# Mutating a minibinder against steroid Delta-isomerase

Target, steroid Delta-isomerase from Actinomycetes: MTFPAMPPAVLQFFRASRDGDAETWAAAFAEDGVFHDPIGTPPITGRTAIRDFIASVVPGFRPFLGLTPTHAHTVGNHVAVTWYGAAVTPTGKPVNWSGINVYELDDNGLIQEARAYFDPAVFKAQLDH

Starting minibinder, 91 residues: SKESVVAQAEDFVRDFYKLYASIKGEEVEAEAEVEMDDEGGLTATVTATNEEGEEVEADVDASMHPSEGDPNSAYVELELDGLIYPASVKL

Computed backbone of the complex, before any changes:
């Protein structure tokens, strides 16, 4: 796999998404980290809440194929990443979507805040109803 | 039929490669060739031409998977350079 260069915690975020690994995904965040998924919905605050959120979503797919970063730029402790998402619903419907994530890292290099930008209506329209 | 599944997969492989190229900042014309063996294994190749007339060939990783909720459908999972693209085929 050829991911663009990015700080280790952000790389861990995307690699864990490819594995569907909620523990490793949430461990990329600071203990009090905040995840907006997407911006415009209530944020998920704290590593434990983020882990629980991911663990509630990923098993709803067969399989969840994950998020693939396509471009990344780092300025200081801020990272902007474009990505493409892939999953398959329990009835076999492909789900394809994309977006931009912006990250702020803490002094230990963990994700203090992640802000995801994608259209949730585009995502939801592809799900089983 | 095997021919129908192959034809659908060729369309998806072509479209997938065009998506991949667009992500890299390039517009291409692409043609795909997909072969299916007797066990359902797929081989996918693309010949693509950019706006400057430069031609490239690429192998696309492709696999068929059953759709658990629909016995008349399957999905093809395509992969190139870490990008993954699932697409539905009718059996």
């Amino acid at each position: 796999m050829t991911f663009p260069a990015m700080p280790p915690a952000v790389l861990q975020f995307f690699r864990a998404s490819r594995d569907g690994d909620a523990e490793t995904w949430a461990a990329a965040f600071a203990e009090d980290g905040v995840f907006h998924d997407p911006i415009g919905t209530p944020p998920i605050t704290g590593r434990t809440a983020i882990r629980d959120f991911i663990a509630s979503v990923v098993p709803g797919f067969r399989p969840f194929l994950g998020l693939t970063p396509t471009h990344a730029h780092t300025v200081g402790n801020h990272v902007a990443v474009t990505w493409y998402g892939a999953a398959v619903t329990p009835t076999g419907k492909p789900v394809n979507w994309s977006g931009i994530n912006v990250y702020e890292l803490d002094d230990n290099g963990l994700i203090q805040e992640a802000r995801a930008y994608f259209d949730p209506a585009v995502f939801k329209a592809q799900l089983d109803h | 039929s095997k021919e129908s599944v192959v034809a659908q997969a060729e369309d998806f492989v072509r479209d997938f490669y065009k998506l991949y190229a667009s992500i890299k900042g390039e517009e291409v014309e692409a043609e795909a060739e997909v072969e299916m063996d007797d066990e359902g294994g797929l081989t996918a190749t693309v010949t693509a031409t950019n706006e400057e007339g430069e031609e490239v060939e690429a192998d696309v990783d492709a696999s068929m998977h059953p759709s658990e909720g629909d016995p008349n459908s399957a999905y093809v999972e395509l992969e190139l350079d870490g990008l993954i693209y699932p697409a539905s085929v009718k059996l």

The site lay across the target's strands, including L65, T70, Y84, V88 and N96, with helical R18 and nearby loops around them. The binder met it mainly through strand 5 (L83 to S88), helped by helix 1, strand 4 and its own loops. All structures and binding effects here were predicted by computation, and none was measured in a lab. Each step mutated the running best, initially the starting design.

## Strand 5 and its surroundings

Step 1 combined D81I and L83I, and predicted affinity fell sharply. The binder's loop residue D81 had only grazed target T2, while L83 had rested against target Y84. The variant could not be placed reliably. An exposed hydrophobe at 81 or awkward branching at 83 might explain the loss.

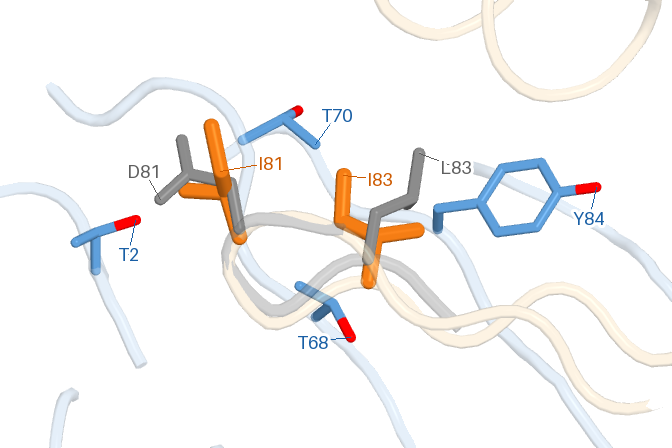
L83I and D81I overlaid on the earlier pose, with old side chains gray, new ones orange, and target T2, T68, T70 and Y84 blue. Only one of the repeated predictions is pictured each time, with dashes for its possible hydrogen bonds; the description keeps to bonds found in a majority of the models.

In step 2, E68Q, E79Q and I84Y were predicted to be very damaging. Binder E68, in a loop, had formed a salt bridge with target R62, E79 on strand 4 had brushed target R18, and I84 had packed against target R18 and L65. No dependable pose emerged, leaving lost charge and added bulk as suspects.

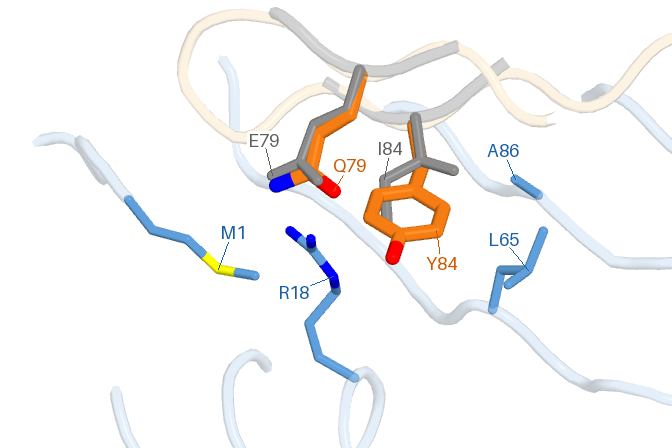
I84Y and E79Q overlaid on the earlier pose, near target R18, L65 and A86.

Step 3, Y75V with Y85M, greatly reduced predicted binding. The binder's Y75, on strand 4, had covered target V88, and Y85 had lain against target N96. Both mutations removed broad aromatic surfaces, a plausible cost, although the new contacts were uncertain.

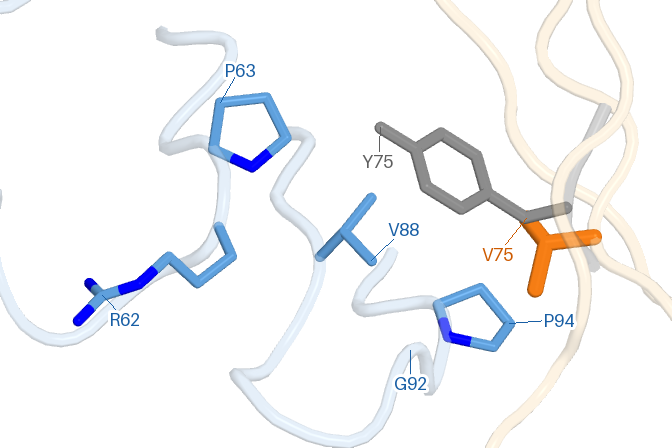
Y75V beside target P63, V88 and P94.

With I23L, S67D and G82D in step 4, predicted affinity decreased steeply. On helix 1, I23 had packed against target T70 and made a backbone hydrogen bond to target H71. In the binder's loops, S67 had skimmed target T91 and G92, and the G82 backbone had bonded to target R18 and T68. The variant's placement was unclear, and no single mutation could be blamed.

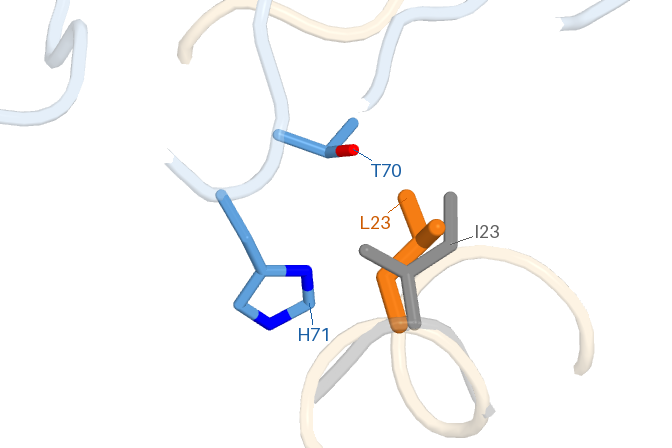
I23L overlaid on the earlier pose, beside target T70 and H71.

Step 5 put I84W, P86I and S88I into strand 5, and predicted affinity fell a long way. Binder I84 had contacted target R18 and L65, P86 had nestled among target L65, A86, V88, P94 and N96, and S88 had touched target P94. The larger side chains may have crowded this face, but there was no trustworthy pose to check.

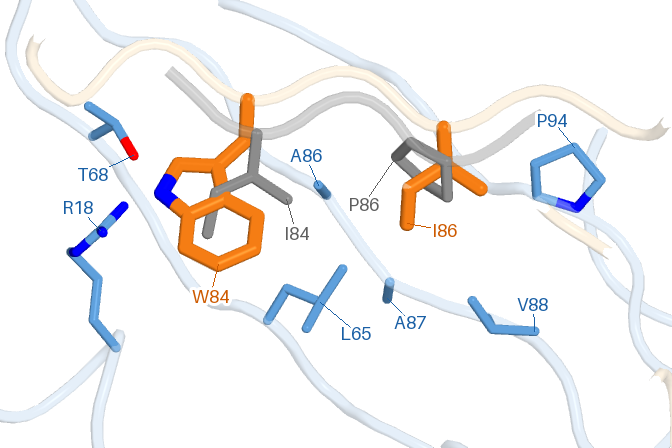
P86I and I84W among target R18, L65, V88 and P94.

Step 6 tested I84S alone, which was predicted to be highly damaging. Where isoleucine had packed against target R18 and L65, serine scarcely reached target L65, Y84 and A86. Binder L83 gained contact with target T68, but G82 lost its bond to that residue and Y85 stopped packing against target N96. Serine was probably too short to hold the strand in place.

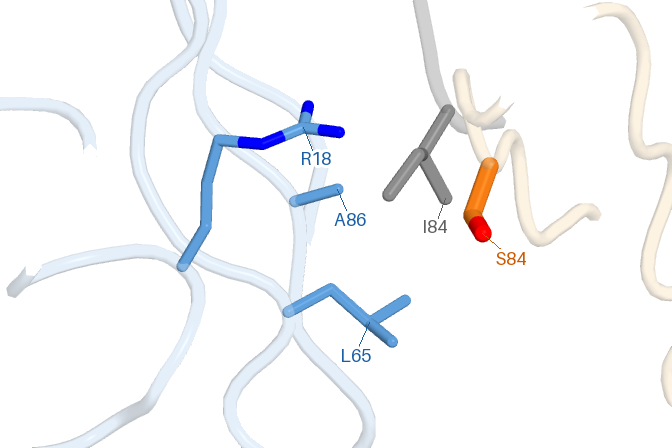
I84S with target R18, L65 and A86.

## The loops and neighboring positions

Step 7 paired L19M with E68R, and predicted binding was strongly reduced. L19, on helix 1, had leaned on target Y84, and E68 had paired with target R62. Arginine facing arginine could be repulsive, though the pose was unresolved and the methionine may also have mattered.

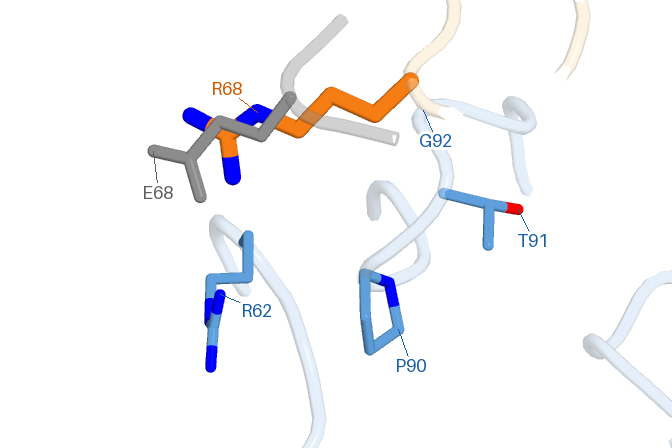
E68R near target R62, P90 and T91.

D70N, G82D and L83M, in step 8, brought a large decrease in predicted affinity. The binder's loop residue D70 had hardly met target T91, whereas G82 had bonded to target R18 and T68 and L83 had contacted target Y84. That made the latter positions likelier culprits, but no reliable complex supported the inference.

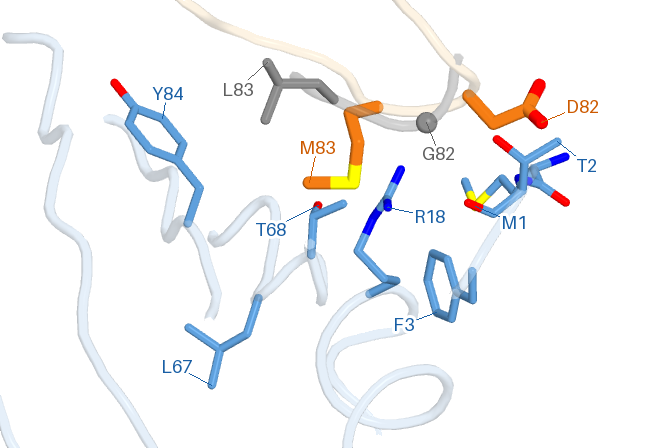
G82D and L83M overlaid on the earlier pose, near target F3, R18, T68 and Y84.

Step 9 introduced D70T, A87M and S88V, and predicted affinity dropped heavily. Binder D70 and A87 had made only glancing contact with target T91 and P94, respectively, while S88 had packed against that proline. The variant had no convincing pose, and these modest contacts did not explain so large a loss.

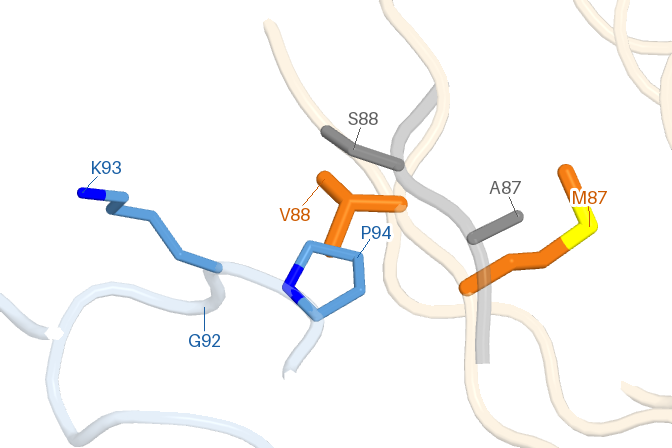
S88V and A87M overlaid on the earlier pose, beside target G92, K93 and P94.

In step 10, G82E left predicted binding essentially unchanged. Glutamate kept the backbone bonds to target R18 and T68, packed against target F3 and formed salt bridges with target R15 and R18. The cost of desolvating a charge may have offset these gains. Glycine was evidently replaceable, but the mutation was not kept.

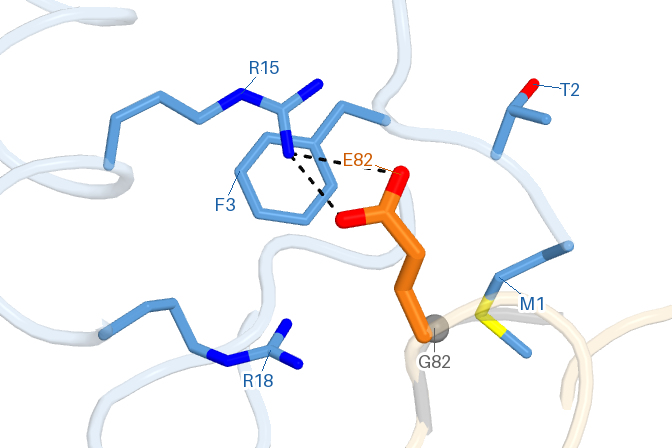
G82E with target F3, R15 and R18.

Step 11, Y85Q alone, was predicted to be severely damaging. The tyrosine had lain against target N96, and without it the binder could not be positioned with confidence. Glutamine can hydrogen-bond but lacks a rigid ring, so the ring probably supported the interface or strand 5 itself.

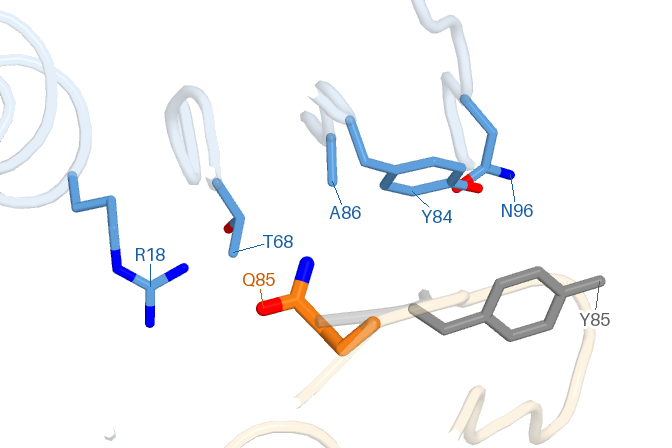
Y85Q near target Y84, A86 and N96.

Step 12 combined G82N and P86A, and predicted affinity rose. Asparagine retained the backbone bonds to target R18 and T68 and added packing against target F3. Alanine gave up much of proline's packing but kept contact with target P94 and the backbone bond to target N96. Binder E79 also gained a salt bridge with target R18. Alanine may have relaxed the strand, although neither mutation was tested alone. This became the running best.

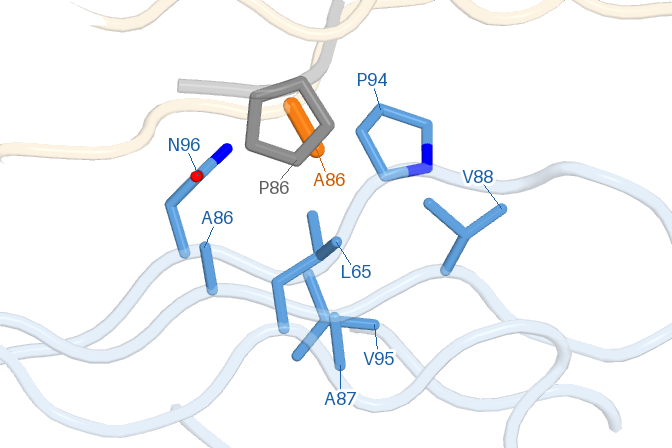
P86A among target L65, V88, P94 and N96.

## Helix 1 and strands 4 and 5

With I23L and Y85Q in step 13, predicted binding was greatly reduced. Leucine kept the backbone bond to target H71 but packed against target Y84 instead of T70. Glutamine still touched target N96, while binder I84 lost contact with target A86. Given step 11, Y85Q alone could have accounted for the loss.

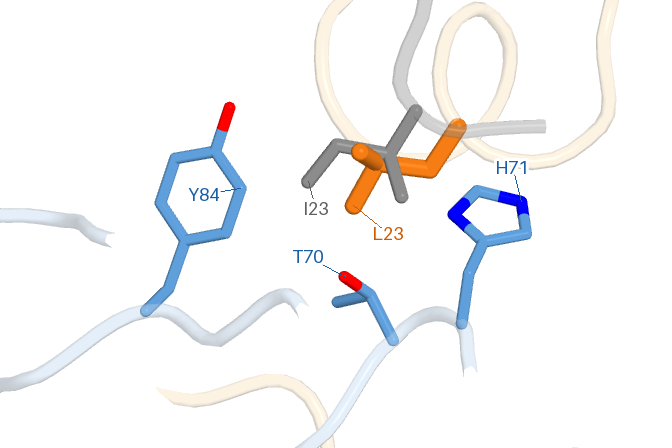
I23L with target T70, H71 and Y84.

Step 14 made L19R, E68R and Y75Q, and predicted affinity decreased sharply. Binder L19 had covered target Y84, E68 had paired with target R62, and Y75 had rested on target P63 and V88. No credible pose remained. Polar groups on nonpolar patches and a reversed charge were all plausible causes.

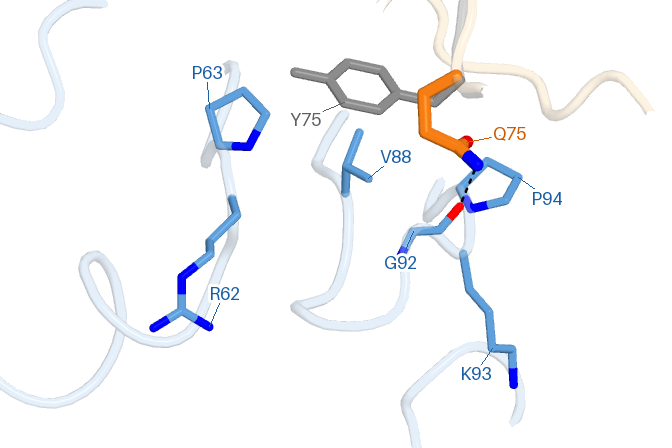
Y75Q near target R62, P63 and V88.

Y20F, E77I and L83F, in step 15, were predicted to be advantageous. On helix 1, Y20 had lacked a stable target contact, whereas F20 reached target M1. On strand 4, I77 packed against target L65 as glutamate had, presumably a better match for leucine. Binder F83 kept target Y84 and exchanged target T68 for M1. Elsewhere, binder G69 gained a backbone bond with target T91, and I84 lost packing against target R18 and A86. The added hydrophobic surface may have helped, and all three mutations entered the running best.

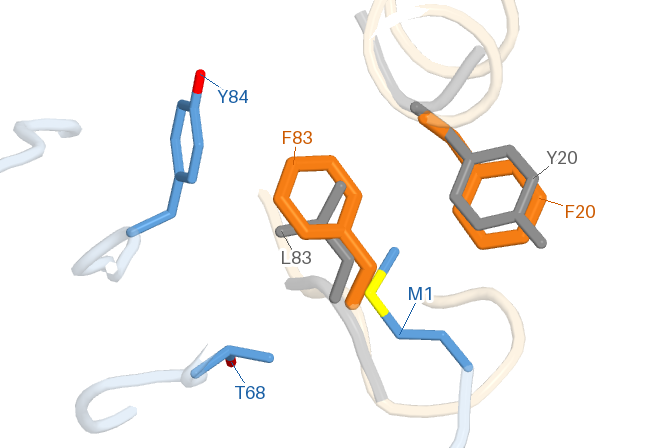
L83F and Y20F with target M1, T68 and Y84.

Step 16 was F12V, and predicted affinity increased. Neither residue at this helix 1 position made lasting contact with the target, and binder N82 lost its backbone bond to target T68. The contacts did not explain the gain, which might have come from packing within the binder. V12 was carried forward.

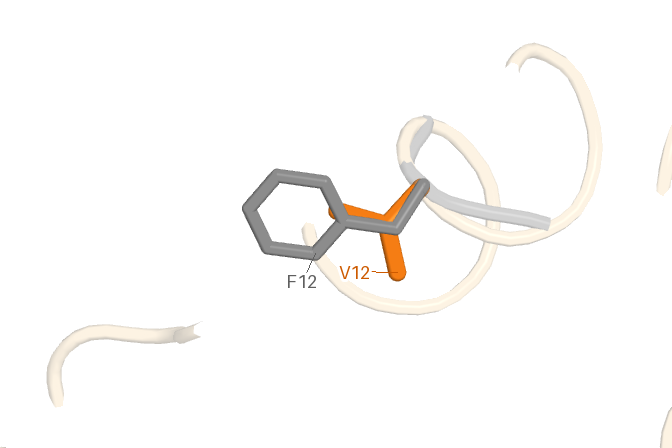
F12V, with no target residue close enough to be drawn.

In step 17, L80Y, I84Q and A86I were predicted to be tolerated, with little net change. On strand 4, L80 had grazed target M1, and tyrosine made no persistent contact. Binder Q84 kept target L65 but lost R18, which I84 was again touching in the running best. Binder I86 retained alanine's contacts and also reached target L65, A86, A87 and V88. However, binder I77 lost target L65 and S88 lost target P94. Gains and losses may have canceled, and the running best stayed as it was.

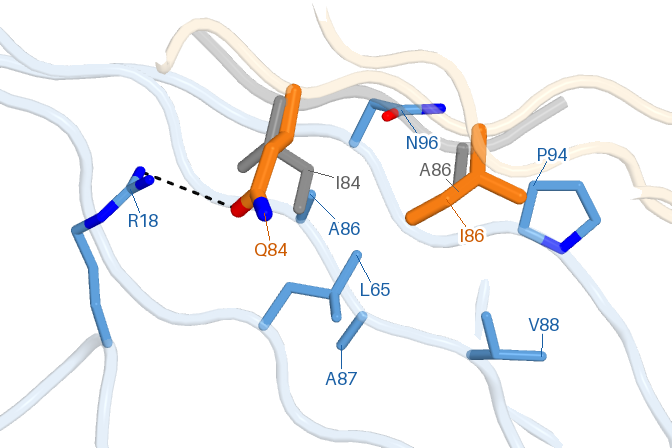
A86I and I84Q among target R18, L65, V88, P94 and N96.

## The interface as a whole

The best design came from step 16 and carried F12V, Y20F, E77I, G82N, L83F and P86A. Its interface was modeled with confidence, and predicted binding was greatly improved over the start.

Final sequence: SKESVVAQAEDVVRDFYKLFASIKGEEVEAEAEVEMDDEGGLTATVTATNEEGEEVEADVDASMHPSEGDPNSAYVILELDNFIYAASVKL

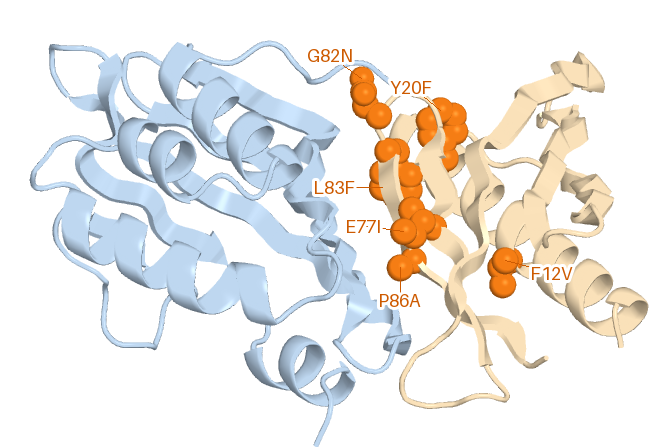
The final complex, with the target pale blue, the binder pale orange and side chains that differ from the start as orange spheres.

The predictions favored an interface built around the binder's strand 5, with phenylalanine at 83 against target M1 and Y84, a side chain at 84 long enough to pack on target L65, and tyrosine at 85 over target N96. Binder positions 82 and 86 accepted varied side chains while keeping backbone bonds to target R18 and N96, with asparagine and alanine in the best design.

Around that strand, the favored binder placed hydrophobic L19, F20 and I23 over target Y84, M1 and T70, and Y75 and I77 over target V88 and L65. Its acidic E68 and E79 faced target R62 and R18. The clearest things to avoid were serine at binder position 84 and glutamine at 85. Large aromatics at 84, aspartate at 82, loss of the ring at 75 and loss of the acid at 68 were also disfavored, but were only seen alongside other mutations.